The starting design is a 63-residue helical minibinder that rests its first two helices and their connecting loop against the target, a deoxycytidine deaminase from Actinomycetes. All structures and outcomes here are computed predictions, not measurements.

Target sequence: MILTGPEIVRQRELGALTIEPFDPRQLNPVSYNYRLGPVLRTHRAREADTRGGHELDEVPIPDGGLVLHPGLVYLGTTVETIGSESFVPSLIGRSSLGRLGLFLQISADLGQLGACHRWTLEIEAVEKIRVYPGMLAGQISFWTATEGRHPYTGRFGRIDEATVPPPGLLAPSPHHPCFEERHRDSDRTRHRF

Starting binder: SDDDDDEEEEENLMIFRHGMRHLVALGVSKKVLEENYEEFKEITGVDNERLREIYRKQKRKLR

Structure prediction before any mutation:
């Protein structure tokens, strides 16, 4: 089952998924809008070598925006830390950005249950396009991979999309299910970018 | 614009395609895939040939 916006809120409040920071205004009927982090990385060399290590230059996105150039691959992150041990996350770019020639691809390890981090966004532009820090970049949906779990509980999103406030807007729970809160003593190499 | 019904439908189709792909990659049963397909149609109201084609393609990948 795909989680509806209200169900995303309930499961987050129960600690079954993490979206941090969380803004209820970013909810959709069956997804959550995530934002582009303020720093991109680019390869220093224009020619990549699949057998070699690659140096990356950090490129901050100024408040006035940064023009992306075609022919380059930019690596960004979500602003939000996102994950769940119970629900399969699935990230996509925004269709409106795709129509402007800005395409996002998420890394191949996406959809792993239990992974909880800021997600890497692989960004390409067909034409010069200006991007801004914290702009809406795409959507994340959450899916169940188990049989017979839920009866249908919601109405179509077009009926009540804009009027579904999260029940009891709560501060993020300190009991998140993410690896960063549940650090294992035996895993001393647990670093993310 | 966010008021464009065609834009909302296109985004729902993209959500569906990527969600189905992830479920297939996890090796879910055909029953689980079908339940997700039927529930998605009910929740979103999207029920067209593009959605059916996505579902059939992904279902064919399961044993």
């Amino acid at each position: 089952m795909i989680l509806t916006g209200p169900e995303i809120v309930r499961q987050r409040e129960l600690g079954a998924l993490t979206i941090e920071p969380f803004d209820p205004r970013q909810l959709n009927p069956v997804s959550y809008n995530y934002r582009l982090g303020p720093v991109l990385r680019t390869h220093r060399a224009r020619e990549a070598d699949t057998r070699g290590g690659h140096e990356l230059d950090e490129v901050p996105i100024p408040d006035g925006g940064l023009v992306l150039h075609p022919g380059l691959v930019y690596l960004g992150t979500t602003v939000e830390t996102i994950g769940s041990e119970s629900f399969v996350p699935s990230l996509i770019g925004r269709s409106s950005l795709g129509r402007l020639g800005l395409f996002l691809q998420i890394s191949a390890d996406l959809g792993q249950l239990g992974a909880c981090h800021r997600w890497t966004l692989e960004i390409e532009a067909v034409e010069k396009i200006r991007v801004y820090p914290g702009m809406l970049a795409g959507q994340i949906s959450f899916w169940t991979a188990t049989e017979g779990r839920h009866p249908y509980t919601g109405r179509f999103g077009r009926i009540d999309e804009a009027t579904v406030p999260p029940p009891g807007l709560l501060a993020p729970s300190p009991h998140h299910p993410c690896f960063e809160e549940r650090h294992r003593d035996s895993d001393r190499t647990r670093h993310r970018f | 614009s966010d008021d464009d019904d065609d834009e909302e439908e296109e985004e729902n189709l993209m959500i569906f395609r990527h969600g189905m792909r992830h479920l297939v990659a996890l090796g879910v049963s055909k029953k689980v895939l079908e339940e997700n397909y039927e529930e998605f149609k009910e929740i979103t109201g999207v029920d067209n040939e593009r959605l059916r084609e996505i579902y059939r393609k992904q279902k064919r990948k399961l044993r």

Helix 1 crosses the target's strands, covering target Val88, Ile92 and Trp143, while its Glu11 hydrogen-bonds to target Ser95 and Gln139. The loop and helix 2 meet the target's Ala145–Glu147 stretch and its N-terminus. Each step makes substitutions in the reference, the best binder so far.

What comes of Glu7→Gln + Lys31→Tyr + Glu39→Thr, where Glu7 grazes the target helix around Arg99, Lys31 grazes target Glu147, and Glu39 rests on target Met1?

The design ranks higher and becomes the reference. Gln7 settles against target Arg99, Tyr31 lies on target Glu147, and Thr39 keeps the contact with target Met1. Binder Asn36 gains a hydrogen bond to the target backbone, while binder Glu35 loses one. Closer packing may explain the gain, but no single substitution can be credited.

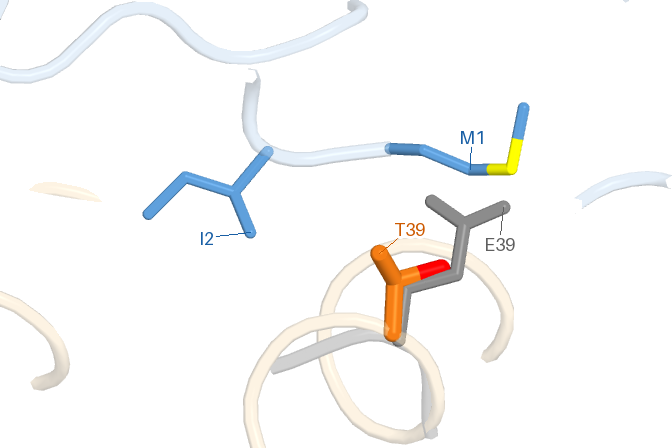
Glu39→Thr near target Met1 and Ile2, with the old side chain gray, the new one orange and target residues blue. Only one of the repeated predictions is pictured each time, with dashes for its possible hydrogen bonds; the discussion ignores those that don't recur across predictions.

How does Glu11→Gln + Tyr31→Lys + Thr39→Glu fare, changing the partner of target Ser95 and Gln139 and restoring the original residues at target Glu147 and Met1?

It ranks lower. Gln11 bonds to target Gln139 but loses Ser95, while Lys31 and Glu39 still meet their partners. A carboxylate may accept the serine's hydrogen bond better than an amide does, though the reversions could also contribute.

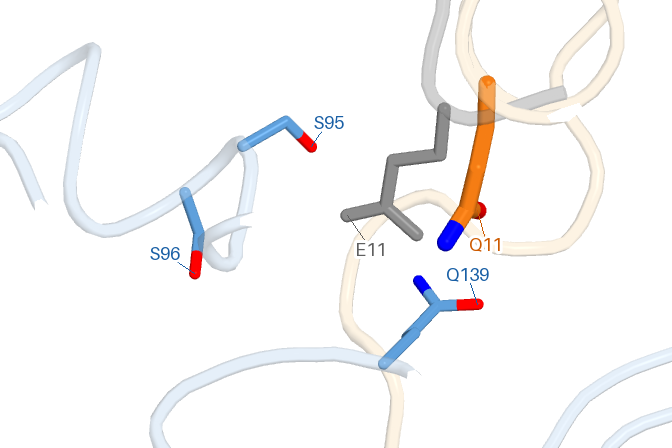
Glu11→Gln near target Ser95, Ser96 and Gln139.

What about Phe16→Ile + His18→Asn + Val32→Phe, given that Phe16 brushes target Trp143, His18 covers target Ile92, and Val32 sits against target Ala145 and Glu147?

This is predicted to impair binding severely, and the binder cannot be placed reliably. Phenylalanine may be too bulky for the valine's spot against the target loop, and helix 1 loses two rings as well.

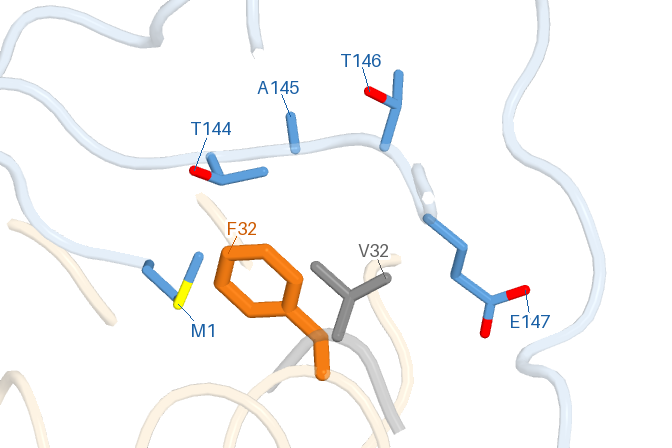
Val32→Phe, overlaid on the reference pose, near target Met1 and Thr144–Glu147.

What follows from Arg21→Lys + Leu23→Phe + Glu42→Gly, when only Leu23 has steady partners, target Val88, Trp143 and Ala145?

The variant ranks far lower, with no dependable placement. A rigid ring may not fit where leucine nestles, and glycine could weaken helix 2.

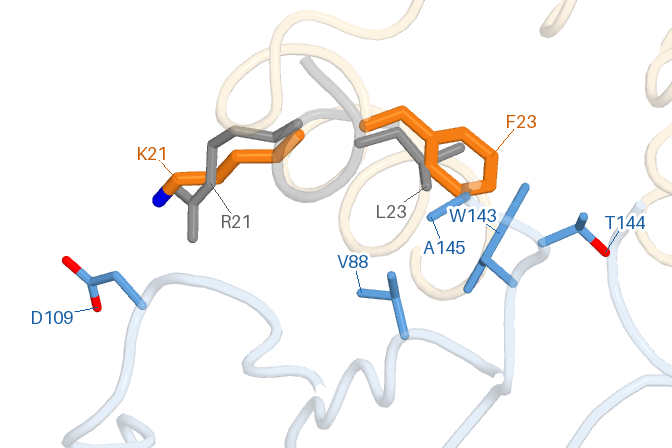
Leu23→Phe and Arg21→Lys, overlaid on the reference pose, with target Val88, Trp143 and Ala145.

Binder Gly19 skims target Ser90 and Trp143, Glu35 skims target Met1, and His22 and Asn36 both bond to the target backbone. What does Gly19→Ala + His22→Val + Glu35→Lys + Asn36→Gln do?

It is expected to hurt greatly, and the binder's position becomes uncertain. Valine cannot replace histidine's bond to target Gly111, and the longer glutamine may miss the backbone of target Met1, Ile2 and Thr144.

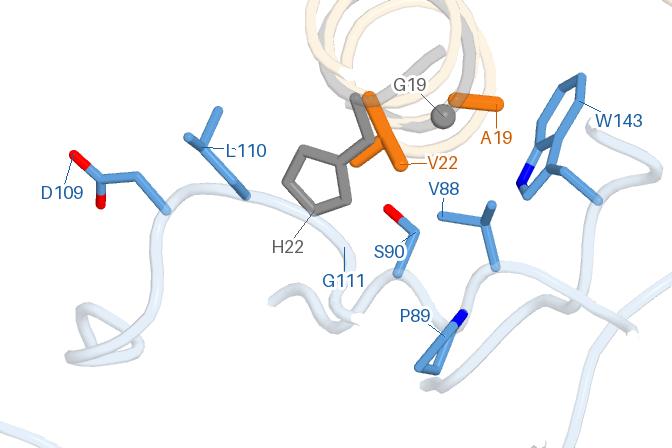
His22→Val and Gly19→Ala, overlaid on the reference pose, near target Ser90, Leu110, Gly111 and Trp143.

Where does Phe16→Tyr + Gly19→Ala + Ala25→Met + Val28→Gly land, with Phe16 and Gly19 just reaching target Trp143, Ala25 lacking a steady partner, and Val28 on target Ala145?

It ranks far lower and yields no trustworthy complex. Glycine at 28 removes a hydrophobic contact and may loosen the loop. Gly19→Ala is shared with the previous step, suggesting little room there, though neither step isolates it.

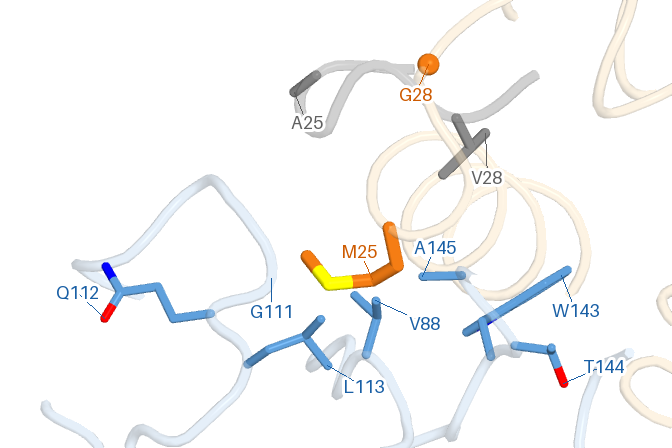
Ala25→Met and Val28→Gly, overlaid on the reference pose, near target Val88, Gly111–Leu113 and Ala145.

Binder Gln7 rests on target Arg99, Ser29 bonds to target Glu147, Tyr31 leans on that same glutamate, and Glu42 has no regular partner. How does Gln7→Glu + Ser29→Thr + Tyr31→Lys + Glu42→Lys compare?

The combination is predicted to impair binding. Glu7 only grazes target Arg99, Thr29 loses the hydrogen bond, and Lys42 finds no partner. Lys31 forms a salt bridge with target Glu147, but that apparently does not offset the losses.

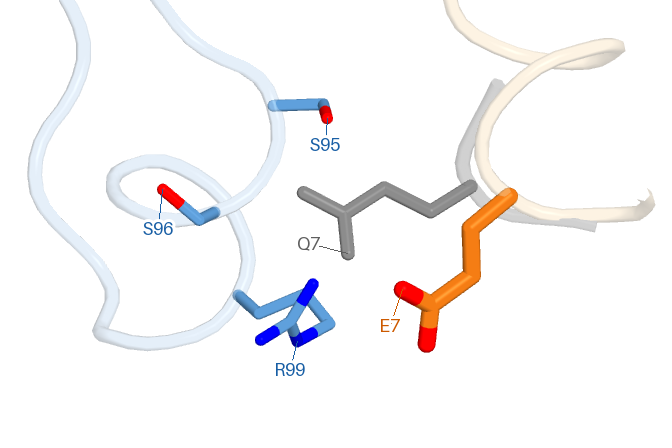
Gln7→Glu near target Ser95, Ser96 and Arg99.

Binder Gln7 meets target Arg99, His22 meets target Ser90, Leu110 and Gly111, Glu35 skims target Met1, and Ile43 covers target Thr4 and Val30. What happens with Gln7→Glu + His22→Lys + Glu35→Ala + Ile43→Ala?

This is predicted to improve binding, and all four substitutions enter the reference. Glu7 now forms a salt bridge with target Arg99. Lys22 lies along target Val88 and bonds to the backbone of target Pro89, as suits a long chain tipped with an amine. Ala43 touches only lightly, while binder Phe40 gains contact with target Val30. Glu7 made no such bridge in the previous step, so its value probably depends on the accompanying changes.

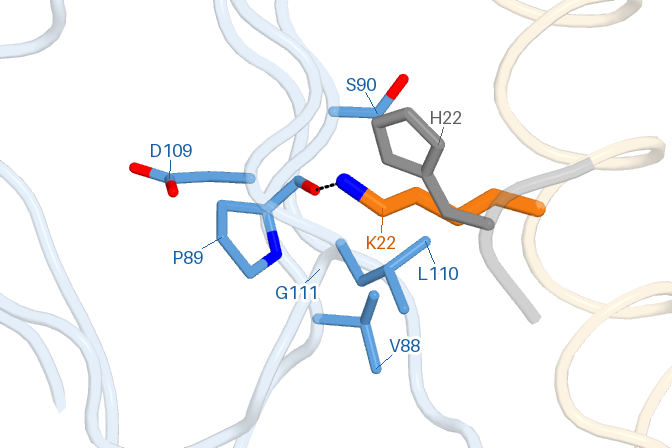
His22→Lys near target Val88–Ser90 and Asp109–Gly111.

What of Asn12→Leu + Leu23→Met + Ala35→Leu + Phe40→Glu, where Asn12 and Ala35 hardly reach the target, Leu23 covers target Trp143 and Ala145, and Phe40 covers target Ile2 and Val30?

The design ranks far lower, and its placement is unresolved. Phe40→Glu is a likely cause, since it puts a charge against hydrophobic side chains, but the other substitutions may share the blame.

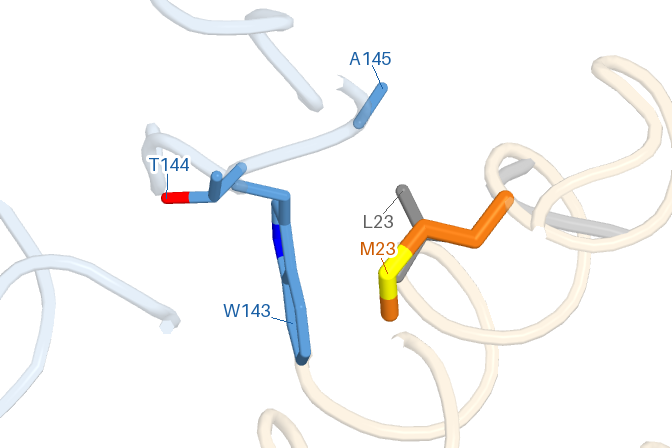
Leu23→Met, overlaid on the reference pose, near target Trp143–Ala145.

Binder Lys22 engages target Val88 and Pro89, Val32 lies along target Ala145–Glu147, and Arg56 and Lys22's other distant neighbour in helix 3, Gln58, make no lasting target contact. What does Lys22→Asn + Val32→Thr + Arg56→Leu + Gln58→Glu bring?

It is expected to hurt considerably. The shorter Asn22 switches to target Ser90 and Leu110, and the more polar Thr32 retains only target Ala145. Lost packing at both sites may be responsible. The helix 3 positions stay off the interface, though they could affect the fold.

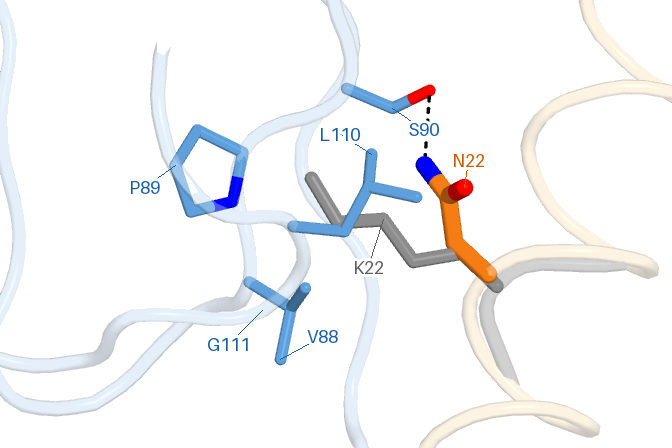
Lys22→Asn near target Val88–Ser90, Leu110 and Gly111.

How does Asn12→Leu + Ile15→Met + Arg21→Lys + Ser29→Thr turn out, with Asn12 grazing target Val30, Ile15 on target Ile92, Arg21 unengaged, and Ser29 bonded to target Glu147?

It ranks about level, so the reference stays. Met15 reaches target Val30, Ser31, Gln139 and Ser141, and binder Phe16 closes on target Trp143. Leu12 and Lys21 add no firm contact, and Thr29 again loses the hydrogen bond. Gains and losses may cancel.

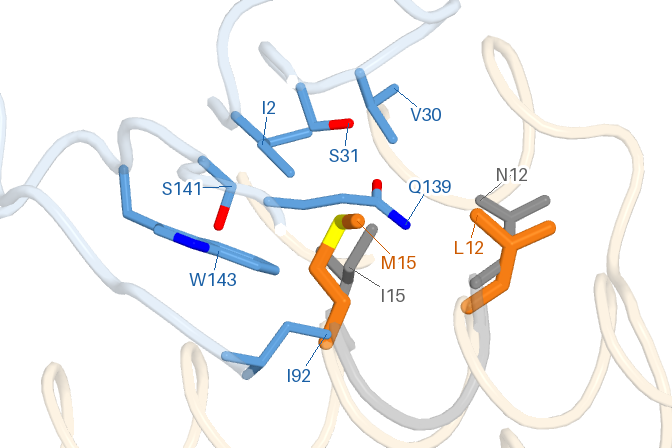
Ile15→Met and Asn12→Leu near target Val30, Ser31, Ile92, Gln139 and Ser141.

What results from Glu11→Ser + Thr39→Ala + Phe40→Ser, when Glu11 bonds to target Ser95 and Gln139, Thr39 meets target Met1 and Ile2, and Phe40 meets target Ile2 and Val30?

Binding is predicted to be strongly impaired. Ser11 holds only target Gln139, Ala39 holds only target Met1, and Ser40 scarcely reaches the surface. Binder Ile15 also leaves target Ile92. The small side chains probably cannot span the gap, and a new bond from binder Lys22 to the backbone of target Leu110 does not compensate.

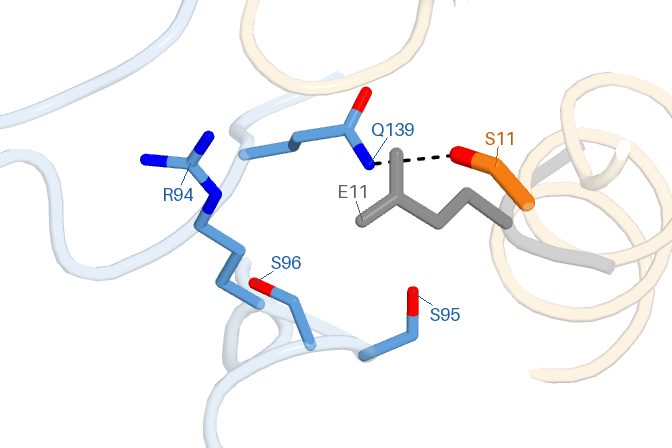
Glu11→Ser near target Arg94–Ser96 and Gln139.

Binder Ile15 rests on target Ile92, Phe16 brushes target Trp143, Leu26 covers target Val88, and Phe40 covers target Ile2 and Val30. How does Ile15→Val + Phe16→Val + Leu26→Pro + Phe40→Tyr do?

It ranks far lower, leaving no reliable contacts to read. Proline and two adjacent valines may destabilize helix 1, while tyrosine brings a hydroxyl to a hydrophobic patch.

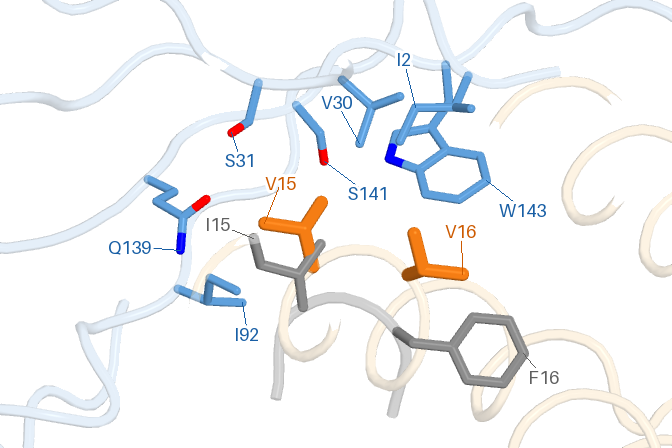
Ile15→Val and Phe16→Val near target Val30, Ile92 and Trp143.

What about Glu11→Lys + Ile15→Thr + Leu23→Pro + Val32→Lys, whose original residues contact target Ser95, Ile92, Trp143 and Ala145 respectively?

These substitutions are expected to hurt badly, and no clear binding arrangement emerges. Lys11 cannot accept hydrogen bonds as glutamate does, proline probably distorts helix 1, and two hydrophobic contact sites turn polar.

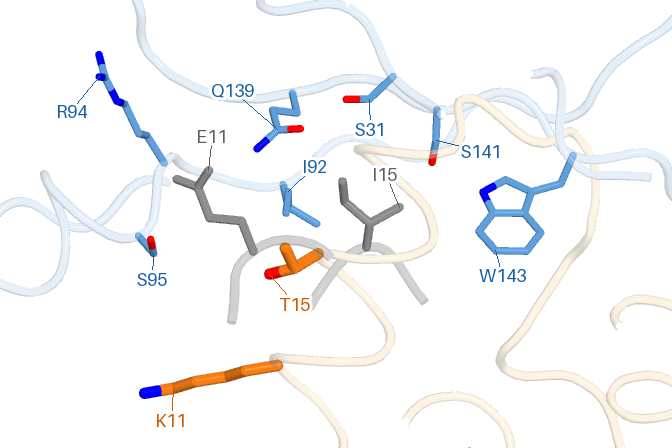
Glu11→Lys and Ile15→Thr, overlaid on the reference pose, near target Ile92, Ser95 and Gln139.

Binder Gly19 skims target Ser90 and Trp143, Gly27 has no steady partner, Val32 lines target Ala145–Glu147, and Ala43 grazes target Thr4, Pro29 and Val30. What comes of Gly19→Tyr + Gly27→Ala + Val32→Ser + Ala43→Lys?

The variant ranks far lower and cannot be positioned with confidence. Tyrosine may prop helix 1 off the target's strands, consistent with both steps that put alanine at 19, although each carries other changes.

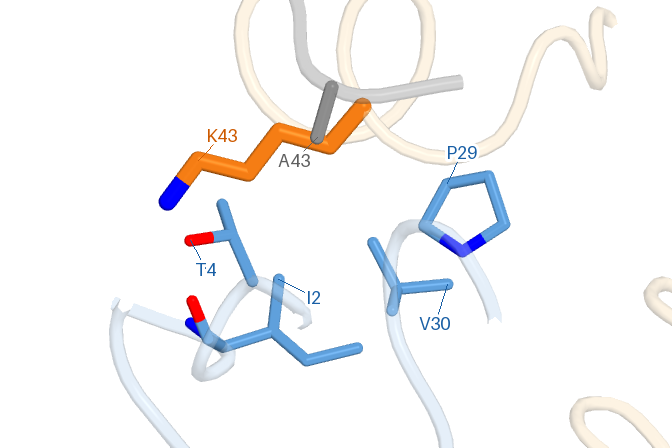
Ala43→Lys, overlaid on the reference pose, near target Ile2, Thr4, Pro29 and Val30.

How does Lys22→Leu + Val28→Leu + Ser29→Lys + Asn36→Trp fare, given that Lys22 and Asn36 bond to the target backbone, Val28 touches target Ala145, and Ser29 bonds to target Glu147?

It is predicted to impair binding greatly, with the complex left in doubt. Leucine's side chain cannot hydrogen-bond, and bulky tryptophan is unlikely to reproduce the way asparagine links the target's N-terminus to its Thr144.

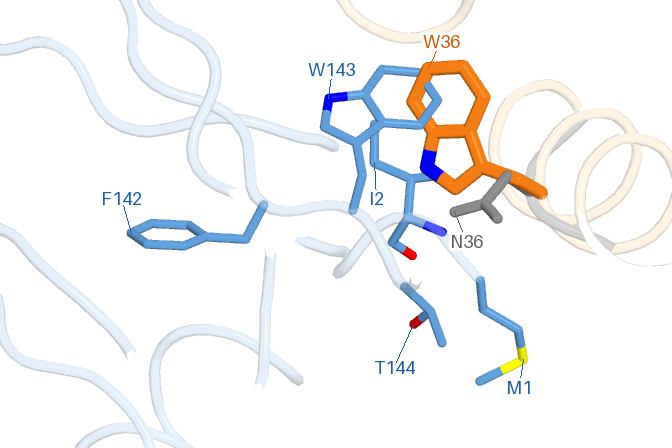
Asn36→Trp, overlaid on the reference pose, near target Met1, Ile2 and Phe142–Thr144.

Binder Lys22 holds target Val88 and Pro89, Val32 lines target Ala145–Glu147, Asn36 bonds to target Met1, Ile2 and Thr144, and Lys57 is unengaged. What follows from Lys22→Asn + Val32→Glu + Asn36→His + Lys57→Pro?

The design ranks far lower. Asn22 again shifts to target Ser90, and His36 keeps a backbone bond only to target Met1. Glu32 bonds to the target loop's backbone but brings its negative charge close to target Glu147. Repulsion, lost bonds and a proline in helix 3 may together outweigh gains such as a salt bridge from binder Glu10 to target Arg99.

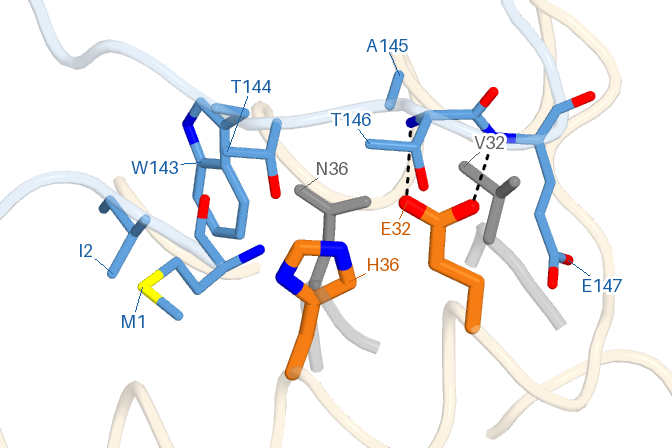
Asn36→His and Val32→Glu near target Met1, Ile2 and Trp143–Glu147.

The best design overall is the reference set in the eighth step. It ranks far higher than the start, has a confidently predicted interface, and carries the net changes His22→Lys + Lys31→Tyr + Glu35→Ala + Glu39→Thr + Ile43→Ala.

Final binder: SDDDDDEEEEENLMIFRHGMRKLVALGVSKYVLEANYETFKEATGVDNERLREIYRKQKRKLR

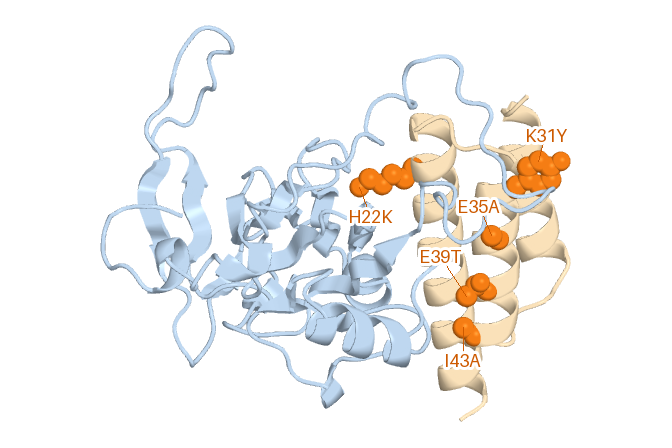
The final complex, with the target pale blue, the binder pale orange and side chains that differ from the start as orange spheres.

What does this target want from a binder?

The predictions favor a largely hydrophobic face on helix 1: Met14, Ile15 and His18 over target Ile92, Met20 and Leu23 on target Trp143, and Leu26 on target Val88. They also favor compact nonpolar residues at binder positions 28 and 32 beside target Ala145, and phenylalanine at 40 against target Ile2 and Val30.

Around that face, they favor polar side chains of the right reach: Glu11 for target Ser95 and Gln139, Lys22 for the backbone of target Pro89, Ser29 for target Glu147, and Asn36 for the backbone of target Met1, Ile2 and Thr144. Glu7 can pair with target Arg99, and Thr39 fits against the target's N-terminus.

Since every step combines substitutions, these preferences remain inferences. The predictions argue against enlarging binder Gly19 or Asn36, replacing Glu11, putting bulky or polar residues at 32 or polar ones at 40, and introducing proline into the helices.